The surface we are looking at is built mostly from helices, with a few loops around them. A strip of leucines and isoleucines runs along it, interrupted by acidic side chains, with a serine, an asparagine and a phenylalanine at one end. It belongs to the zinc ABC transporter solute-binding protein of a Saprospiraceae bacterium, and covering it is a three-helix minibinder of 83 residues.

Here is the target: MFALFFVVSIANAQSKVIATTTITADIAQNIAGDKFEITHIVPVGGDPHLYEPVPQDAQLVAKSDLILVNGLTLEGWLTEFIDNSGTKAKVVVVTEGIKPVKSKKYNSPDPHAWMTAANGIIYARNITKALVEYAPEYKAEFEANFNKYKKQLEQLEILICKKLIKSLKNNGF

And here is the starting binder: MSEYQKAIEREMRRQKKNFLRRVREYFEEEGIDDDSEEAKKALAVVRELYDAIFEAYRQTGRYGIFYFLFDRFFSLLLDVIRS

Here is the predicted structure of the unmutated complex.
């Protein structure tokens, strides 16, 4: 009796906040702490550009309150999928404020061109704003988690930069 | 190690292969022989950089942070190789 009840309760938990990509979901989960489970649509290792939504994704989107999307044409399937889902969820573009850089090979935004600490902080800030708007009762916790995330990203960038410089010297550059 | 964490580490290894491929493509465009000492030194730096990033991920568990570091350090590495 008790074991079945607990299993049913866990299985009925539904994510109200979803992200289209694993990267966005990871950042959002760090900001959310233990307040929400953040679900991702595109699985780990999936290509967000080429992803083809399945019926389970439509169900997830229909039950959600907030959808965090990358934008910058990364999710080619997204606009039609959202329009067809009938969702009432707020859609937030987490790259707002990032200046896109076009691929030399393709005349389109290059997602690797924005893999910088500064742009990672923009992602985290936009996600924090979205989570605070969605659940203002946790504002202080979300902002504290954002500040921790920002500091860690800045510290890791410095550390990895120092290691790169050392590796260059050791290899005769 | 969870199935999620296994999937993340598999994806990071895939990104390493893609990063090494992009560096070799740059050498091909510049006419640099893959077996040259210059190419071997550059690829050693790429592997050492990736290992540092991967170890930082293992210590922090923050996959998203390391996703944002690749392009910055790839650009810096290419600038050094060109000089």
């Amino acid at each position: 009796m008790f074991a079945l009840f607990f299993v049913v309760s866990i299985a009925n938990a539904q994510s109200k906040v979803i992200a289209t990509t694993t990267i966005t979901a990871d950042i959002a989960q760090n900001i959310a702490g233990d307040k929400f489970e953040i679900t991702h649509i595109v699985p780990v290792g999936g290509d967000p550009h080429l992803y083809e939504p399945v019926p389970q994704d439509a169900q997830l989107v229909a039950k959600s309150d907030l959808i965090l999307v990358n934008g910058l044409t990364l999710e080619g399937w997204l606009t039609e999928f959202i329009d067809n889902s009938g969702t009432k969820a707020k859609v937030v573009v987490v790259t707002e404020g990032i200046k896109p850089v076009k691929s030399k090979k393709y005349n389109s935004p290059d997602p690797h061109a924005w893999m910088t600490a500064a742009n990672g902080i923009i992602y985290a800030r936009n996600i924090t704003k979205a989570l605070v708007e969605y659940a203002p009762e946790y504002k202080a916790e979300f902002e504290a988690n954002f500040n921790k995330y920002k500091k860690q990203l800045e510290q890791l960038e410095i550390l990895i930069c120092k290691k790169l410089i050392k590796s260059l010297k050791n290899n005769g550059f | 190690m969870s199935e999620y964490q296994k999937a993340i580490e598999r994806e990071m290894r895939r990104q390493k292969k893609n990063f090494l491929r992009r560096v070799r493509e740059y050498f091909e465009e510049e006419g640099i022989d893959d077996d040259s000492e210059e190419a071997k030194k550059a690829l050693a730096v790429v592997r050492e950089l990736y290992d540092a990033i991967f170890e930082a991920y293992r210590q922090t568990g923050r996959y998203g942070i390391f996703y944002f570091l690749f392009d910055r350090f790839f650009s810096l590495l290419l600038d050094v190789i060109r000089s």

Every structure here is computed, and each shift in binding reflects how a structure prediction model rates that variant's interface, so nothing is measured. At each step, a script makes one or more changes to the best design so far, which we will call the current lead.

We begin with A7W/E48W/Y63R/V80I. On the binder, A7 rests against target V44, E48 hydrogen-bonds to target S167 and N171, Y63 touches target I23, and V80 meets target L168 and F173. The variant is predicted to bind far more weakly, and we set it aside. It cannot be placed reliably on the target, so we have no new contacts to read. Two tryptophans may be too bulky, but we cannot single out any change.

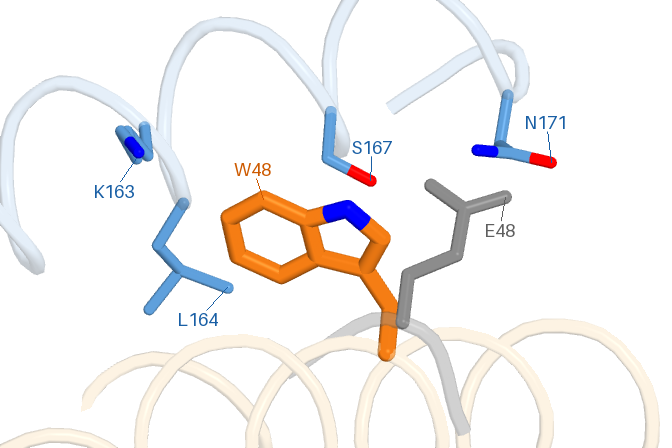
Here is E48W beside target K163, L164, S167 and N171, with the old side chain gray, the new one orange and target residues blue. Each close-up shows one of several predicted models, with close polar atoms joined by dashes; the description keeps to bonds found in a majority of the models.

Next, V45A trims a valine on the binder's second helix that nestles among target S167, L168, N171 and F173. Predicted binding is much weaker. The alanine keeps three of those neighbors and forms a backbone hydrogen bond to S167, but it loses F173, and the binder shifts. The valine's branches probably help seat this end of the interface.

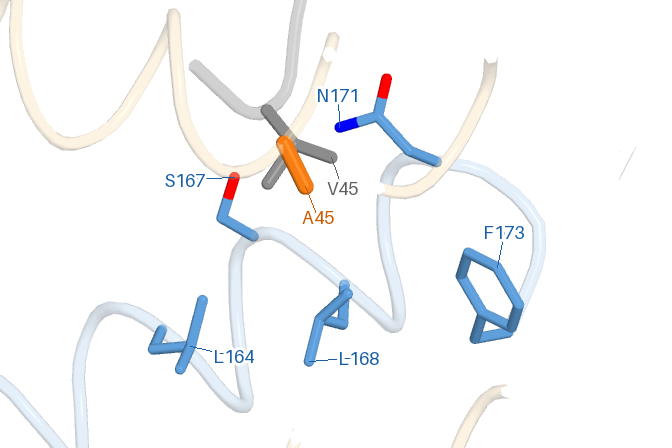
V45A is shown with target L164, S167, L168, N171 and F173.

On the third helix, F68K replaces a ring surrounded by target I23, I27, M115, T116, G120 and Y123. This design is expected to bind more weakly. The binder moves, and the lysine leaves those partners for a salt bridge with target E157. It seems this largely nonpolar pocket is a poor home for a charge.

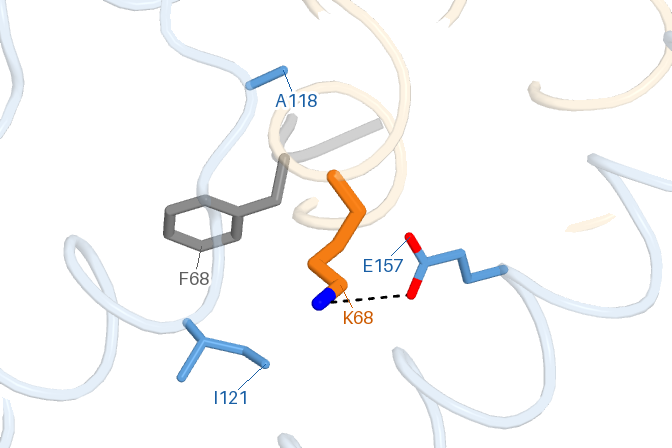
F68K appears with target A118, I121 and E157, the old binder overlaid on the new pose.

E48Q removes the charge from the glutamate that hydrogen-bonds to target S167 and N171, while keeping its shape. The prediction is for far weaker binding. Glutamine holds on to S167 but loses the bond to N171, and contacts rearrange elsewhere. A likely reason is that a carboxylate offers two accepting oxygens to these partners, whereas an amide offers one.

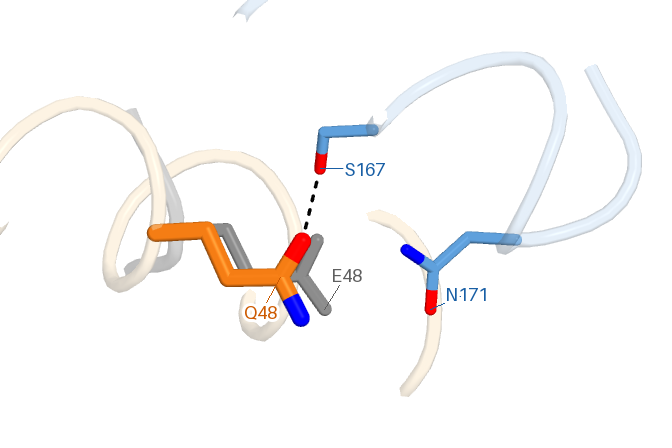
This is E48Q next to target S167 and N171.

G64A adds a methyl group near the start of the third helix, where the glycine's backbone hydrogen-bonds to target D26. The variant is predicted to bind more tightly and becomes the current lead. Alanine keeps that bond and now also presses against target D26 and I27. It probably fills a small gap, and its greater preference for a helix may help too.

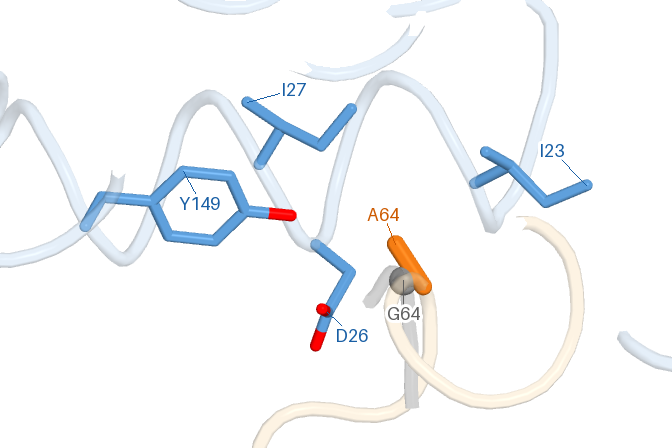
G64A is drawn among target I23, D26, I27 and Y149.

With A64 carried forward, we try K41R, at a second-helix lysine lying against target N171 and F173. Modelled binding is about the same, so the lysine stays. Arginine keeps both neighbors and adds a hydrogen bond to the backbone of N171, while binder R72 loses its salt bridge to target E157. The gain and loss may cancel.

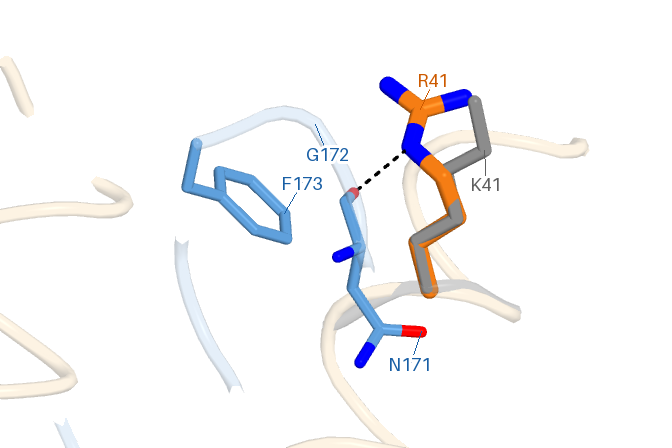
Here we see K41R with target N171, G172 and F173.

The next step is A44D/L49E/R62H/R72K. Binder A44 and L49 only graze target N171 and I160, respectively. R62, in a binder loop, hydrogen-bonds to target N30 and Q152, and R72 pairs with target E157. Together, these changes are predicted to weaken binding greatly. Yet H62 keeps both hydrogen bonds, K72 keeps the salt bridge, and D44 remains peripheral. E49 now lies against target L164 and bonds to its backbone. A charge beside that leucine may be costly, but this step does not isolate it.

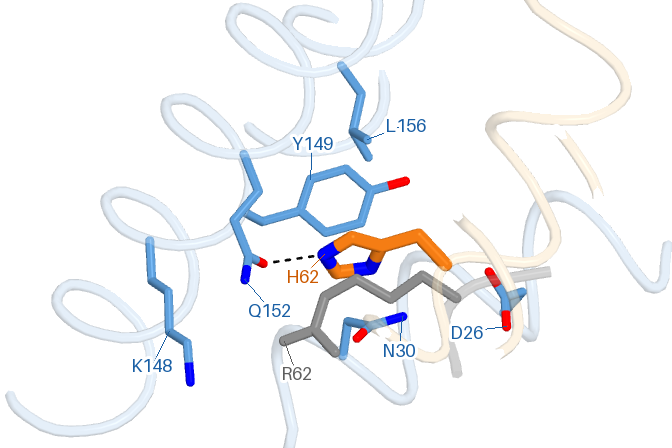
R62H is shown amid target D26, N30, K148, Y149, Q152 and L156.

Y67G removes a third-helix ring that leans on target I23. We get weaker predicted binding. The glycine scarcely reaches target I23 or M115, although binder F68 picks up a contact with I23. The cost plausibly comes from lost packing and from putting a flexible residue within a helix.

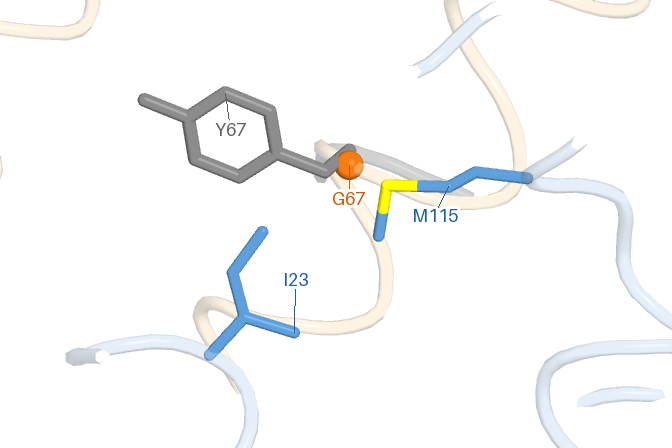
This view shows Y67G with target I23 and M115.

A56V enlarges a second-helix alanine that touches target L156. The design is expected to bind about as tightly as the current lead, which we keep. Valine touches the same leucine, and small contacts appear elsewhere. There seems to be room here for a little more bulk, but no reward for it.

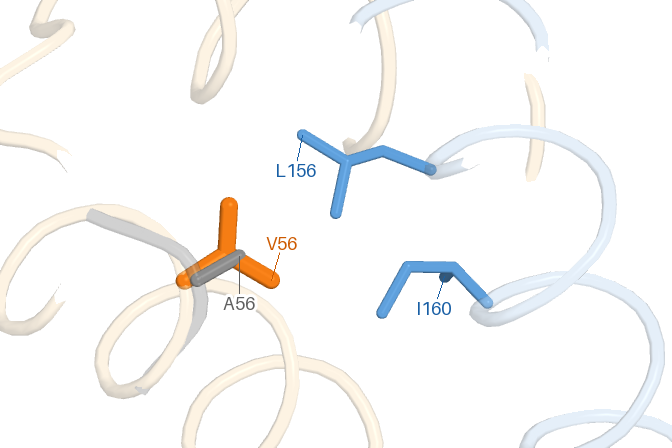
A56V sits beside target L156 and I160.

Now consider R14K/A56R/Y63L/L69R. Binder R14 brushes target G45, A56 touches target L156, and Y63 makes a backbone hydrogen bond to target D26, while L69 lies against target L153, L156 and E157. Far weaker binding is predicted, and no dependable arrangement of the complex emerges. Two arginines facing a leucine-rich strip are plausible culprits, though their effects cannot be separated from the others.

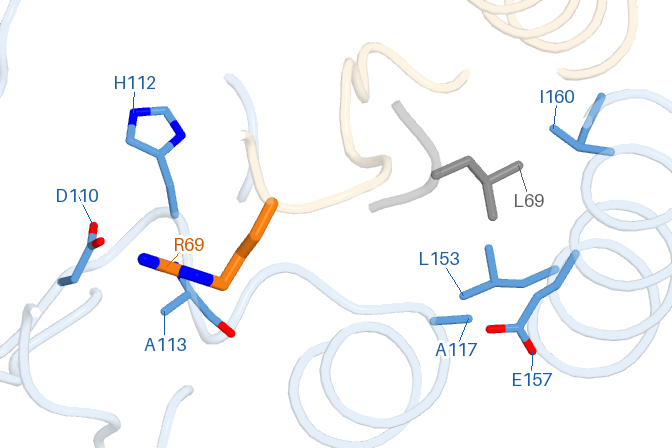
L69R is overlaid on the earlier design's pose, with target D110, H112, A113, A117, L153, E157 and I160.

L69V shortens that same leucine facing target L153, L156 and E157. This variant is predicted to bind more weakly. The valine touches target I160 instead, and its binder neighbors I65 and F68 both lose target L153. Being nonpolar is apparently not enough here, and the leucine's reach seems to matter as well.

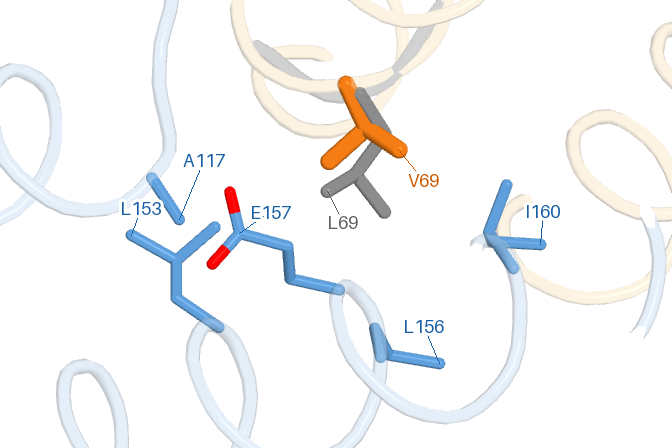
L69V appears with target A117, L153, L156, E157 and I160.

K41T puts a short, neutral side chain in place of the lysine against target N171 and F173. Computed binding weakens sharply. Threonine still touches both, so the local contacts do not explain the size of the drop, although binder V45 loses target S167 and binder F68 loses target L153. Since arginine is tolerated, length, positive charge or a better fit to the helix may be what counts.

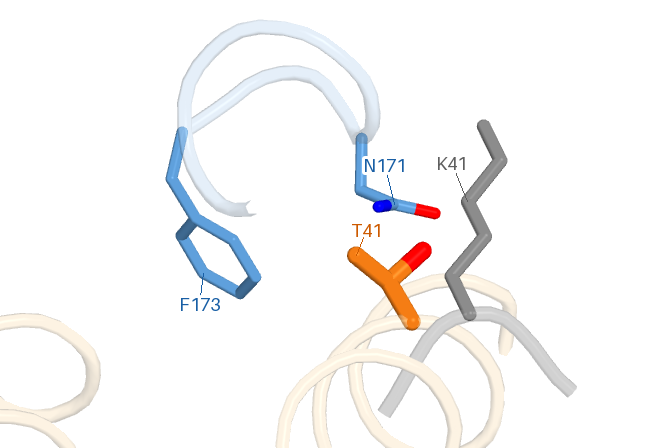
Here is K41T beside target N171 and F173.

I65S swaps a third-helix isoleucine, in contact with target L153 and L156, for serine. The design is expected to bind more weakly. Serine hardly reaches either leucine or target Y149, and the salt bridge from binder R72 to target E157 disappears. A small polar group probably leaves this greasy patch poorly covered.

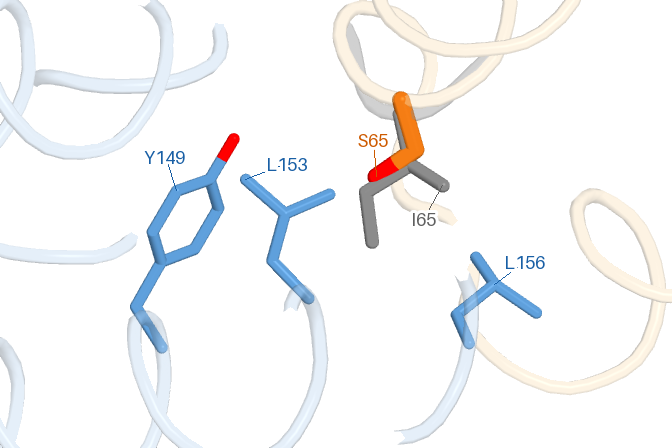
I65S is drawn with target Y149, L153 and L156.

Y63N changes the tyrosine whose backbone hydrogen-bonds to target D26. Binding is predicted to be much weaker. Asparagine only skims D26, the bond is gone, and binder F73 loses contact with target E157. Because that bond comes from the backbone, the side chain may act indirectly, by influencing how the start of the third helix sits.

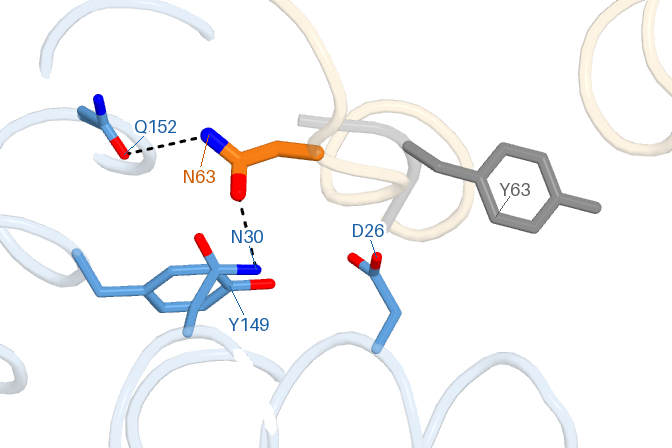
Y63N is shown with target D26, N30, Y149 and Q152, the old binder superimposed on the new pose.

That brings us to Y4F/Y63E/F68I/L76R. Binder Y4 rests on target H40 and V44, and Y63 has its backbone bond to target D26. F68 sits among target I27, M115, T116, G120, Y123 and L153, while L76 has no consistent partner. The combination is predicted to bind more tightly, and all four changes enter the current lead.

F4 keeps its neighbors and adds target T22. E63 preserves the backbone bond and gains a hydrogen bond to T22, despite the like charge of D26 nearby. I68 offers a smaller nonpolar group to target W114, T116 and L153, and R76 makes no lasting contact. The new links to T22 may help, but no one change can take the credit.

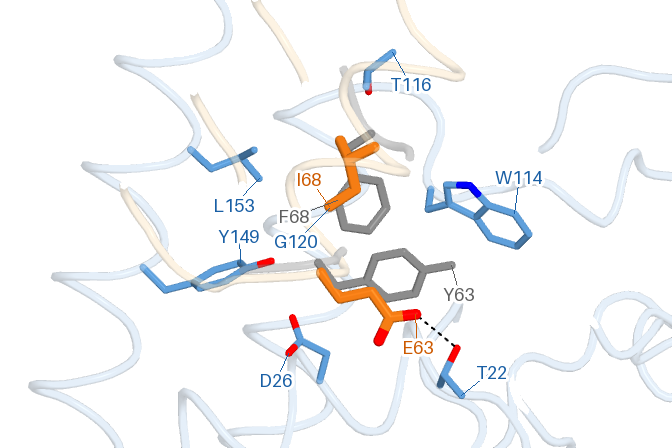
F68I and Y63E appear with target T22, D26, W114, T116, G120, Y149 and L153.

From there, R62S shortens the loop arginine, which in this design simply leans on target N30. Tighter binding is predicted, and the serine is carried forward. It hydrogen-bonds to target D26 and Y149. Its short reach probably suits these close partners, pinning the loop just where the third helix begins.

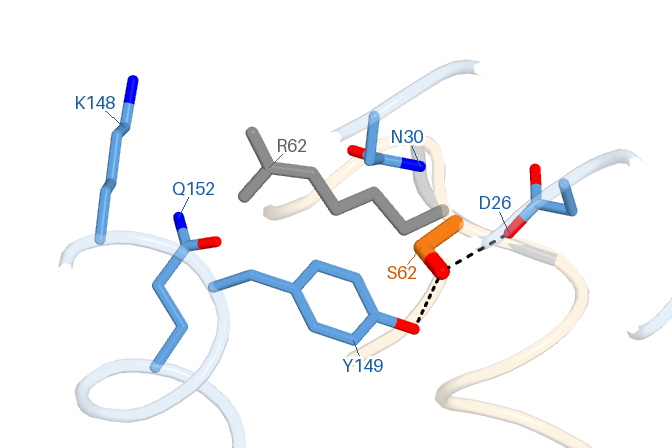
R62S is shown among target D26, N30, K148, Y149 and Q152.

Q59E adds a charge on the second helix, where the glutamine makes only glancing contact with target L156. Predicted binding is essentially unchanged, and we keep the glutamine. The glutamate finds no regular partner, which suggests that this position contributes little to the interface.

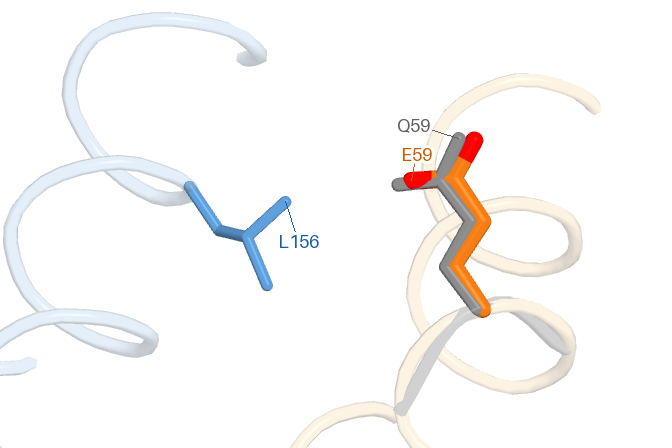
This is Q59E near target L156.

E11P places a proline in the first helix, at a glutamate that touches target G45. The variant is predicted to bind more weakly. Proline makes no sustained contact, binder F4 loses target H40 and V44, and binder A7 loses V44 too. Proline lacks the backbone hydrogen that a helix relies on, so it probably distorts this segment, and contacts gained by binder K41 and V45 do not make up for it.

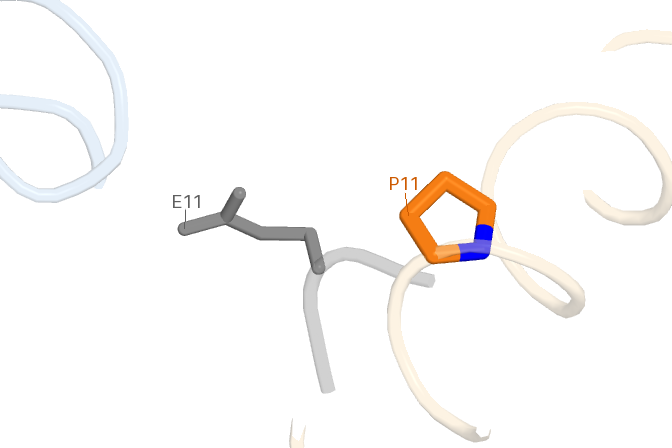
E11P is shown with the old binder laid over the new pose and no target residue near enough to draw.

The best design overall therefore carries Y4F/R62S/Y63E/G64A/F68I/L76R. It is predicted to bind far more tightly than the starting binder, and its interface is modelled with confidence.

Here is its sequence: MSEFQKAIEREMRRQKKNFLRRVREYFEEEGIDDDSEEAKKALAVVRELYDAIFEAYRQTGSEAIFYILFDRFFSRLLDVIRS

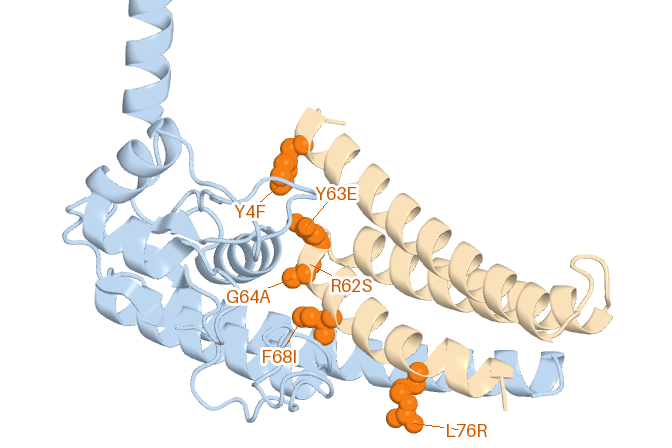
In the whole final complex, the target is pale blue, the binder is pale orange, and side chains that differ from the start are orange spheres.

So what does this target want from a binder? Around target D26, the predictions favor a close fit: a serine at binder position 62 to make hydrogen bonds, an alanine at 64 to fill space, and backbone bonds from both 63 and 64. Tyrosine and glutamate each preserve that bond at 63, though glutamate is only tested alongside other changes.

Across the middle, they favor substantial hydrophobic side chains: isoleucine at 65 and leucine at 69 against the target's leucines, tyrosine at 67 on target I23, and phenylalanine or isoleucine at 68. Near target S167 and N171, they prefer valine at 45, glutamate at 48 and a long, positive residue at 41. They also favor an unbroken first helix lying over target V44.

The things to avoid, on these predictions, are a lysine in the pocket at 68, trimming the side chains at 41, 45, 65, 67 or 69, an amide in place of the acid at 48, asparagine at 63 and proline at 11. A little extra bulk at 56 or a negative charge at 59 appears to buy nothing.